User: The target is a flavodoxin from Eubacteriales, a small electron-carrying protein, and the binder is a three-helix miniprotein.

Target sequence: MEEKSKIAIIYKSKYGTTKKYAGWIAIKLDADLYEISDITSGDLPDYDTIIFGSSLYAEKIRGINFITRNYEKIKNKNIIVFVVGLSENKNSTIDKVIESNFSEDFSNHVKLFYFRGALDYKNLGLLDKIMIKGLKKVLENKRLEELDEYNKFLLKNFYTMIDFTDKNSVIDIVEYVNNLCAKNE

Starting binder: MSPAMRRFDRLYDRIVAEAREIEASGDDDSEEVEEIVAALRRQFYRGLVRYGVSPEAFLARYL

Structure prediction before any mutation:
């Protein structure tokens, strides 16, 4: 059996498109796939490449402490992060996320990708009546000039399905990781 | 995770549990249920404000 670089994909999502992206990447890379609650830092040494996937709020990555707290254990491994948000990926988005979540030293060792996702309200039931109106009220209580374009988009679209998911977006991360594995041979 | 976000998550988990209990009863459109739902919506809104949870931060759980 030929020896292969071992890849772990760790994601934080139960119901969202982050889980979908993680699954698509795992199939293409033949990677082990974990939801963050199903893995511990003790498992990390078994892998040559660690891919962490989660969602953004503002410039903060949910659950990133699992990676940053273990930096000393994993700094000699390939470290890739993908983040899922609704906003268009602008050139400054990646830089802002890196600055907000990683030390200068760690940022030299991490590669970050941005994917657009979806807000899936399908299984909320009564929670639609509770959460959507509550979220809308928070935004409506802000002055109009305090609303950025993302908040204006949310106000307009709270009662519609929002889906910017693009399976083809994973091609770039898959090619990047495959190139890393080829260089190490 | 911040202490404030942990407190908000506990509040939200209770709201989810109450909403699902109402759904399990099979009567989620009566006037009594609408009063309970309105109260839960007020708790949710007040929680967002009290713990400083922006709509964007909350919605990230669904991405």
């Amino acid at each position: 059996m030929e020896e292969k670089s071992k890849i772990a994909i760790i994601y934080k999502s139960k119901y969202g498109t982050t889980k979908k992206y993680a699954g698509w990447i795992a199939i293409k890379l033949d990677a082990d796939l974990y939801e963050i609650s199903d893995i511990t830092s003790g498992d990390l040494p078994d892998y040559d490449t660690i891919i962490f996937g989660s969602s953004l709020y503002a410039e903060k990555i949910r659950g990133i402490n699992f990676i940053t707290r273990n930096y000393e254990k994993i700094k000699n491994k390939n470290i890739i992060v993908f983040v899922v948000g609704l906003s268009e990926n602008k050139n400054s988005t990646i830089d802002k996320v890196i600055e907000s979540n990683f030390s200068e030293d760690f940022s030299n060792h991490v590669k970050l990708f941005y994917f657009r996702g979806a807000l899936d309200y399908k299984n909320l039931g009564l929670l639609d009546k509770i959460m959507i109106k509550g979220l809308k009220k928070v935004l409506e209580n802000k002055r109009l000039e305090e609303l950025d374009e993302y908040n204006k988009f949310l106000l307009k679209n709270f009662y519609t399905m929002i889906d910017f998911t693009d399976k083809n977006s994973v091609i770039d991360i898959v090619e990047y990781v495959n190139n890393l594995c080829a260089k190490n041979e | 995770m911040s202490p404030a976000m942990r407190r908000f998550d506990r509040l939200y988990d209770r709201i989810v549990a109450e909403a699902r209990e109402i759904e399990a009863s099979g009567d989620d459109d009566s006037e009594e249920v609408e009063e309970i739902v309105a109260a839960l919506r007020r708790q949710f809104y007040r929680g967002l404000v009290r713990y400083g949870v922006s709509p964007e931060a909350f919605l990230a759980r669904y991405l």

Where does it sit?

Advisor: Along the target's helical stretch from Leu126 to Asn141, and against loops around Tyr57 and Leu86. All structures and binding changes here are predicted, not measured.

User: Each design is compared with the best so far, the reference. The binder's Arg41 hydrogen-bonds to the target's Lys129 backbone and touches Ile130 and Lys133. Tyr45 meets Lys137, Val138 and Asn141, and Pro55 meets Leu135, Val138 and Leu139. Does Arg41Ile/Tyr45Lys/Pro55Ser improve binding?

Advisor: Yes, predicted binding improves, making this the reference. Ile41 packs against Ile130, Lys133 and Lys137, probably relieving repulsion from Lys133. Lys45 keeps only Lys137, and Ser55 makes little contact. The binder shifts, bringing its Tyr12 and Asp13 to the target's Tyr57. No single mutation can be credited.

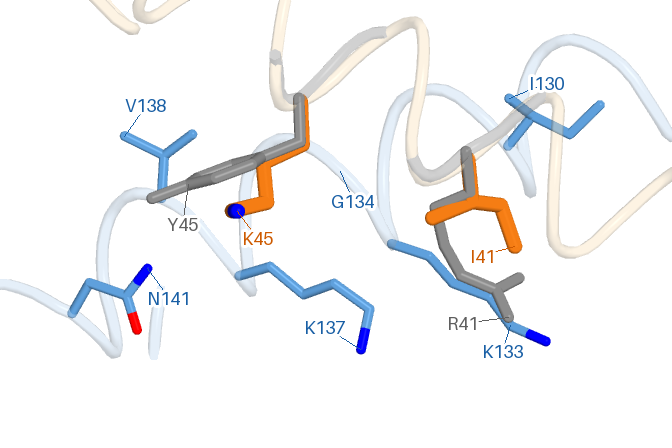
Arg41Ile and Tyr45Lys near Lys133 and Lys137, with old side chains overlaid in gray, new ones orange and target residues blue. Dashes in these pictures mark polar contacts in a single prediction; the description keeps to bonds found in a majority of the models.

User: The binder's Tyr12 touches Tyr57 and Leu127, Glu56 hydrogen-bonds to Asn151 near Asp148, and Arg61 contacts Ala58 and pairs with Glu59. Is Tyr12Val/Glu56Arg/Arg61Met harmful or helpful?

Advisor: Very harmful, the predictions suggest. Val12 moves to Met131. Arg56 pairs with Asp148 but approaches the positive Lys90, and neutral Met61 loses the Glu59 salt bridge. Those charge changes may contribute.

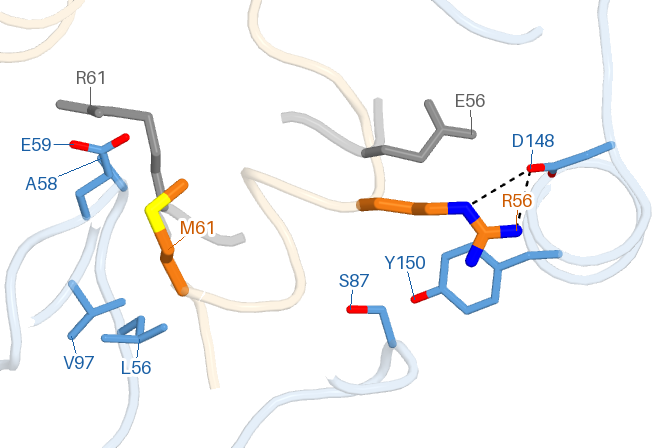
Arg61Met and Glu56Arg with the target's Ala58, Glu59 and Asp148.

User: The binder's Ile41 lies against Ile130, Lys133 and Lys137, Glu56 bonds to Asn151, and Ala60 grazes Leu56, Ser87 and Thr93. Should Ile41Met/Glu56Tyr/Ala60Leu go into affinity maturation?

Advisor: No; it is predicted to undermine binding badly. No reliable placement emerges, so crowding by the larger side chains is only a guess.

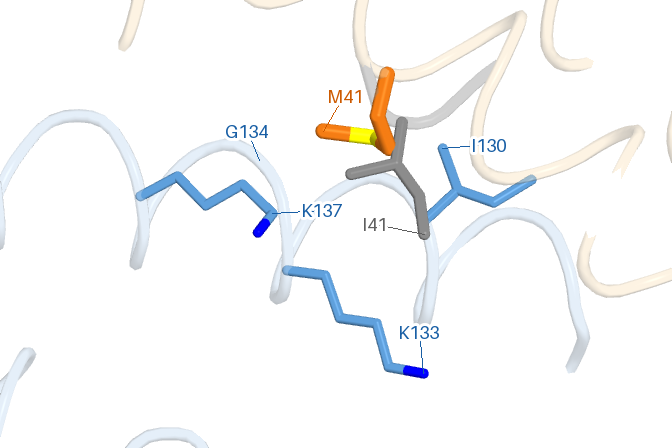
Ile41Met, overlaid on the reference pose, near the target's Ile130 and Lys133.

User: The binder's Glu23 bonds to the Leu126 backbone, Tyr12 touches Tyr57 and Leu127, and Arg61 pairs with Glu59. Is Tyr12Leu/Glu23Trp/Arg61Lys stronger or weaker than the reference?

Advisor: Much weaker, as modelled. Its position on the target is uncertain, leaving no contacts to explain the drop.

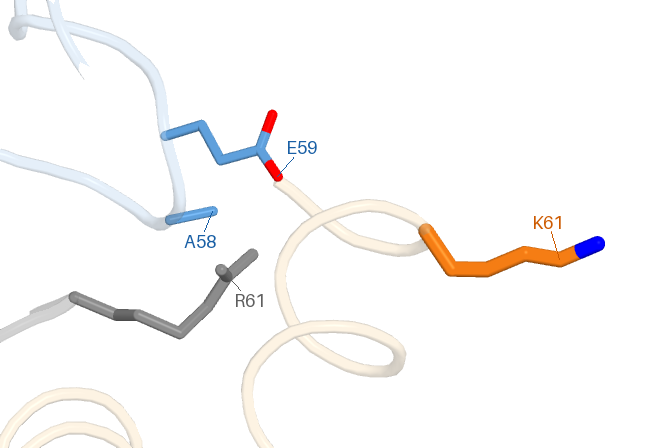
Arg61Lys, overlaid on the reference pose, beside the target's Ala58 and Glu59.

User: The binder's Arg6 has no lasting contact, Tyr12 meets Tyr57 and Leu127, and Ile41 meets Ile130 and two lysines. What happens with Arg6Glu/Tyr12Leu/Ile41Arg?

Advisor: Predicted binding gets far weaker. Glu6 stays uninvolved and Leu12 moves to Met131. Arg41 retains only Lys133, restoring the like charges, which supports a preference for an uncharged residue there.

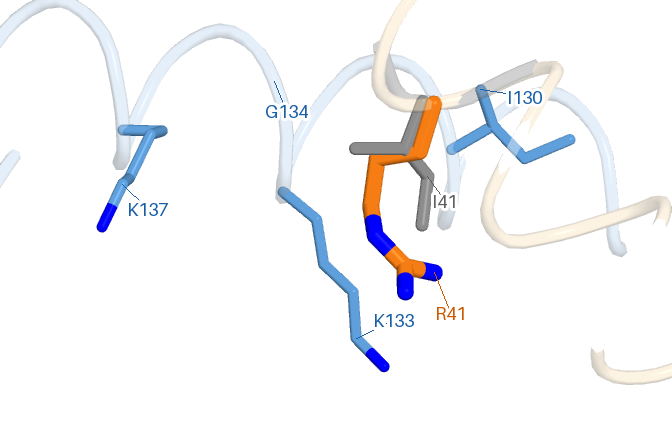
Ile41Arg among the target's Ile130, Lys133 and Lys137.

User: The binder's Met1 makes no steady contact, Phe44 covers Met131, Gly134 and Leu135, and Tyr62 rests on Tyr57 and Ala58. Does Met1Arg/Phe44Ala/Tyr62Ile improve on the reference?

Advisor: No, computed binding declines sharply. The binder shifts: Arg1 brushes Tyr57, Ala44 reaches only Met131, and Ile62 moves to Leu119, Asp128 and Ile132. Alanine may be too small to cover the target's helix.

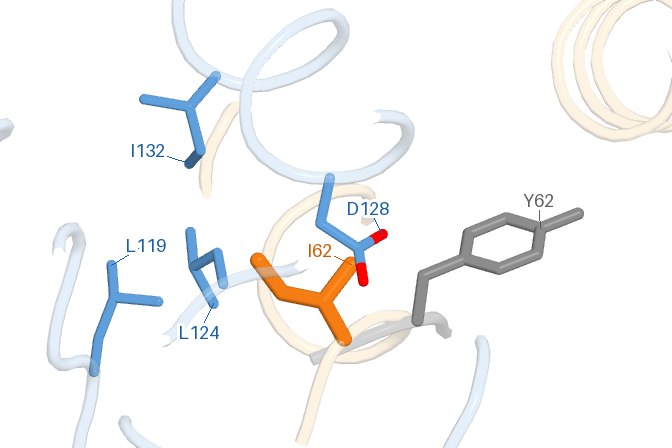
Tyr62Ile, with the old binder overlaid, near the target's Leu119, Asp128 and Ile132.

User: The binder's Tyr12 touches Tyr57 and Leu127, Phe44 spans Met131, Gly134 and Leu135, and Ser55 skims Leu135, Leu139 and Asn151. Is Tyr12Val/Phe44Leu/Ser55Ala harmful or helpful?

Advisor: Very helpful in the predictions, so it becomes the reference. Val12 keeps Tyr57, Leu44 keeps Met131 and Gly134, and Ala55 settles on Leu135. The binder's Leu59, Tyr62 and Leu63 gain contacts with Leu135, Met131 and Ile132, respectively. Compact nonpolar side chains may seat the third helix better. Val12 also appeared in a much weaker design, so its own effect is unclear.

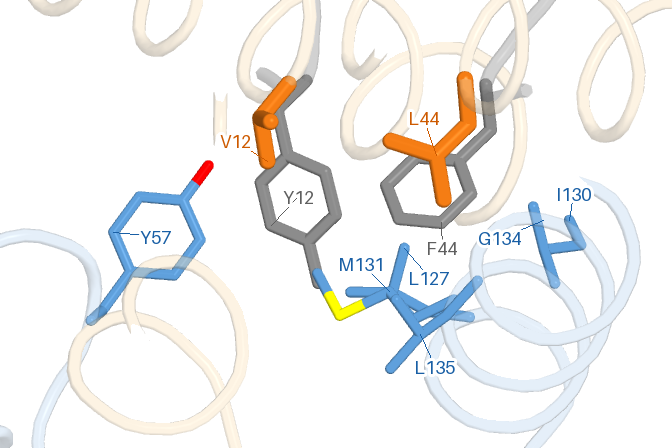
Phe44Leu and Tyr12Val with the target's Tyr57, Met131 and Gly134.

User: The binder's Asp9 grazes Ala58, Lys45 now lies along Lys137 and Val138, and Glu56 touches Tyr150. Should Asp9Leu/Lys45Val/Glu56His go into maturation?

Advisor: No; expected binding falls steeply. Leu9 has no stable contact, His56 keeps Tyr150, and Val45 moves to Met131 and Gly134. The binder shifts, and its Val12 and Val16 lose Tyr57 and Leu127, respectively. That displacement may be the cost.

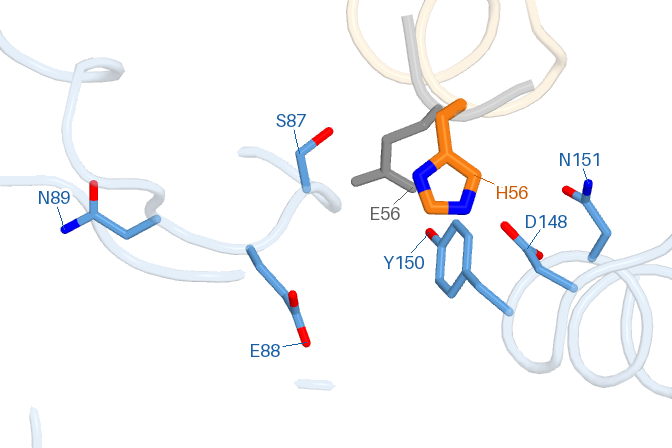
Glu56His near the target's Asp148, Tyr150 and Asn151.

User: The binder's Ala60 lightly touches Leu56, Ser87 and Thr93, while Tyr62 packs against Tyr57, Ala58 and Met131. Is Ala60Trp/Tyr62Asn stronger or weaker?

Advisor: Far weaker by prediction, with no dependable pose. Tryptophan may not fit beside the target's loops, and asparagine cannot replace an aromatic ring's packing surface.

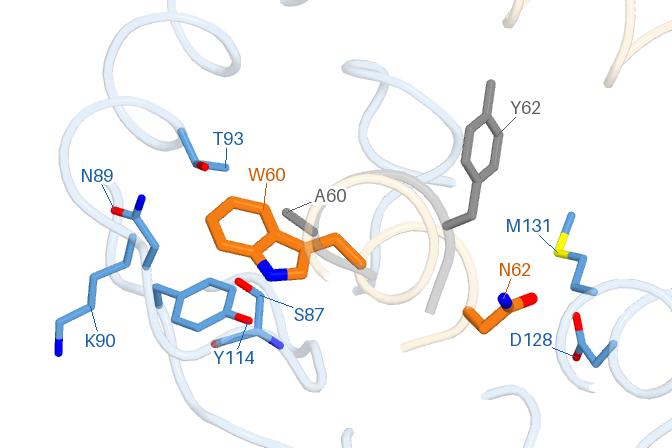
Ala60Trp and Tyr62Asn, overlaid on the reference pose, near the target's Ser87, Thr93 and Met131.

User: The binder's Ile15 brushes Leu127 and Ile130, and Leu44 sits on Met131 and Gly134. What happens with Ile15Trp/Leu44Tyr?

Advisor: Modelled binding weakens greatly, and the placement becomes uncertain. Two large rings may crowd the target's helix, though phenylalanine did fit at position 44 earlier.

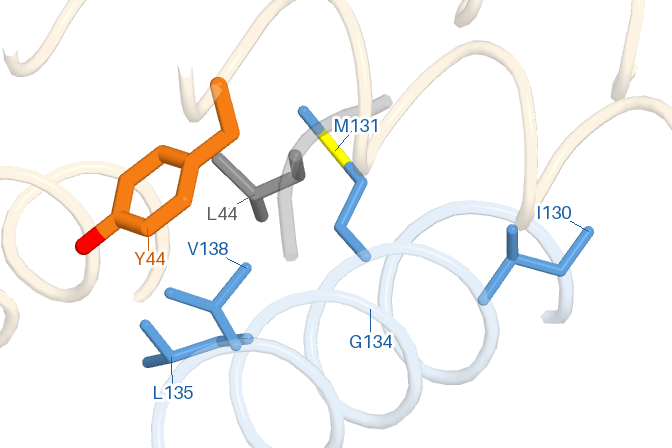
Leu44Tyr beside the target's Met131, Gly134 and Leu135.

User: The binder's Asp9 grazes Ala58, and Leu63 touches Met131 and Ile132. Does Asp9Gln/Leu63Phe improve binding?

Advisor: Yes, predicted binding improves, and this is the new reference. Gln9 only brushes Tyr57 and Ala58. Phe63 keeps the leucine's contacts, adds Leu119 and Asp128, and forms a backbone hydrogen bond with Leu86. The binder's Glu56 now pairs with Lys90 and Ala60 bonds to Ser87, although its first helix loses contacts with Tyr57. The ring probably fills a mostly nonpolar pocket better, but it isn't tested alone.

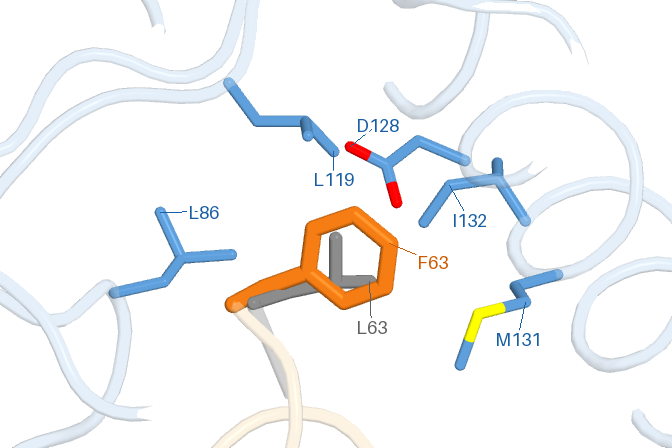
Leu63Phe among the target's Leu86, Leu119, Met131 and Ile132.

User: The binder's Leu44 covers Met131 and Gly134, Leu48 covers Leu135 and Val138, and Arg61 pairs with Glu59. Is Leu44Met/Leu48Phe/Arg61Lys harmful or helpful?

Advisor: Apparently very harmful to predicted binding. Met44 and Phe48 keep the same partners, but the binder's Val49 loses Val138. Lys61 holds Ala58 without the Glu59 salt bridge, so positive charge alone may not replace arginine's reach.

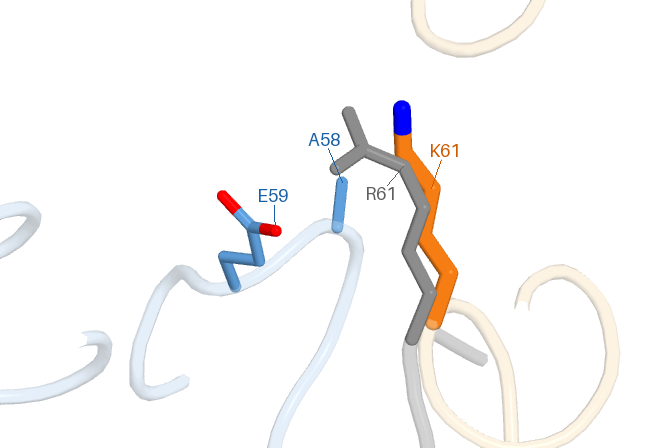
Arg61Lys beside the target's Ala58 and Glu59.

User: The binder's Phe58 touches Met131 and Leu135, Leu59 meets Leu86, Leu135 and Leu154, and Arg61 pairs with Glu59. Should Phe58Trp/Leu59Trp/Arg61Val go into maturation?

Advisor: No; the predictions show a severe loss and no trustworthy pose. Adjacent tryptophans could overfill this patch, and valine cannot form a salt bridge.

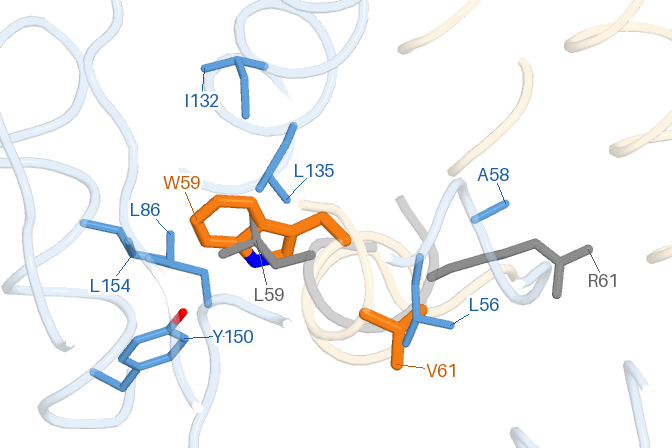
Leu59Trp and Arg61Val with the target's Ala58, Leu86, Leu135 and Leu154.

User: The binder's Ile41 meets Ile130, Lys133 and Lys137, Phe58 meets Met131 and Leu135, and Ala60 bonds through its backbone to Ser87. Is Ile41Leu/Phe58Leu/Ala60Thr stronger or weaker?

Advisor: Much weaker, as computed, with no settled placement. These changes are modest, so exact shape may matter, but there are no contacts to confirm it.

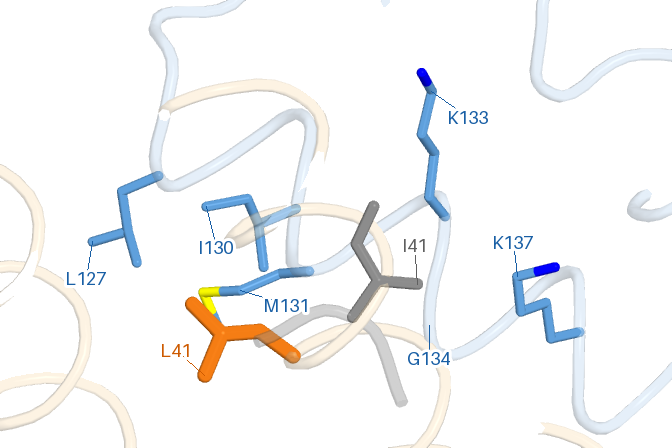
Ile41Leu, overlaid on the reference pose, near the target's Ile130, Lys133 and Lys137.

User: The binder's Ala19 touches Leu127, Tyr62 meets Tyr57, Ala58 and Met131, and Phe63 lies among Leu119, Asp128, Met131 and Ile132. What happens with Ala19Phe/Tyr62His/Phe63Asn?

Advisor: Expected binding drops a long way, and no convincing pose remains. Smaller, more polar residues at 62 and 63 probably sacrifice packing, while Phe19 may crowd Leu127.

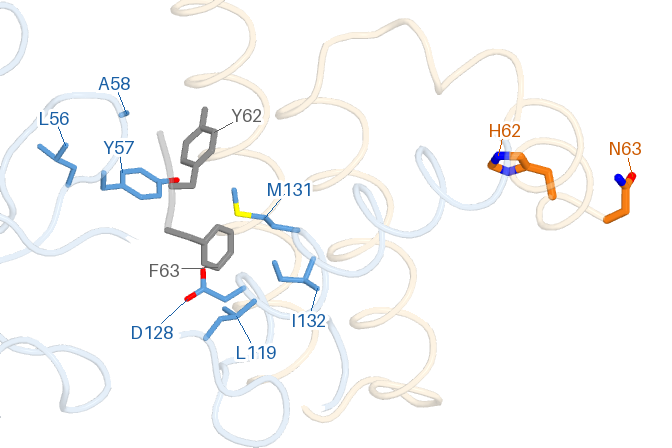
Phe63Asn and Tyr62His, overlaid on the reference pose, near the target's Tyr57, Leu119 and Met131.

User: Which design is best overall?

Advisor: The one carrying Asp9Gln/Tyr12Val/Arg41Ile/Phe44Leu/Tyr45Lys/Pro55Ala/Leu63Phe relative to the start. Its predicted binding is far better, and its interface is confidently modelled.

Final binder: MSPAMRRFQRLVDRIVAEAREIEASGDDDSEEVEEIVAALIRQLKRGLVRYGVSAEAFLARYF

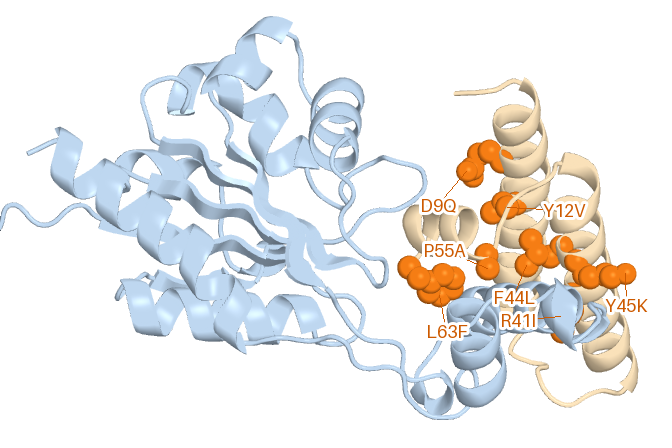
The final complex, with the target pale blue, the binder pale orange and side chains changed from the start as orange spheres.

User: What does this target want from a binder?

Advisor: The predictions favor nonpolar coverage of its helix. The binder's Val16, Ala19 and Ile22 meet Leu126 and Leu127, while Val37, Leu40, Ile41, Leu44 and Leu48 follow the surface from Ile130 to Val138. Further along the binder, they favor small residues at 55 and 60, leucine at 59, and aromatic rings at 58, 62 and 63, all three against the target's Met131. Two salt bridges complete the interface, from the binder's Glu56 to Lys90 and from its Arg61 to Glu59.

They disfavor positive charge at 41, extra bulk at 58 to 60, small polar residues at 62 and 63, and replacing Glu56 or Arg61. Since mutations always come in groups, each preference is an inference.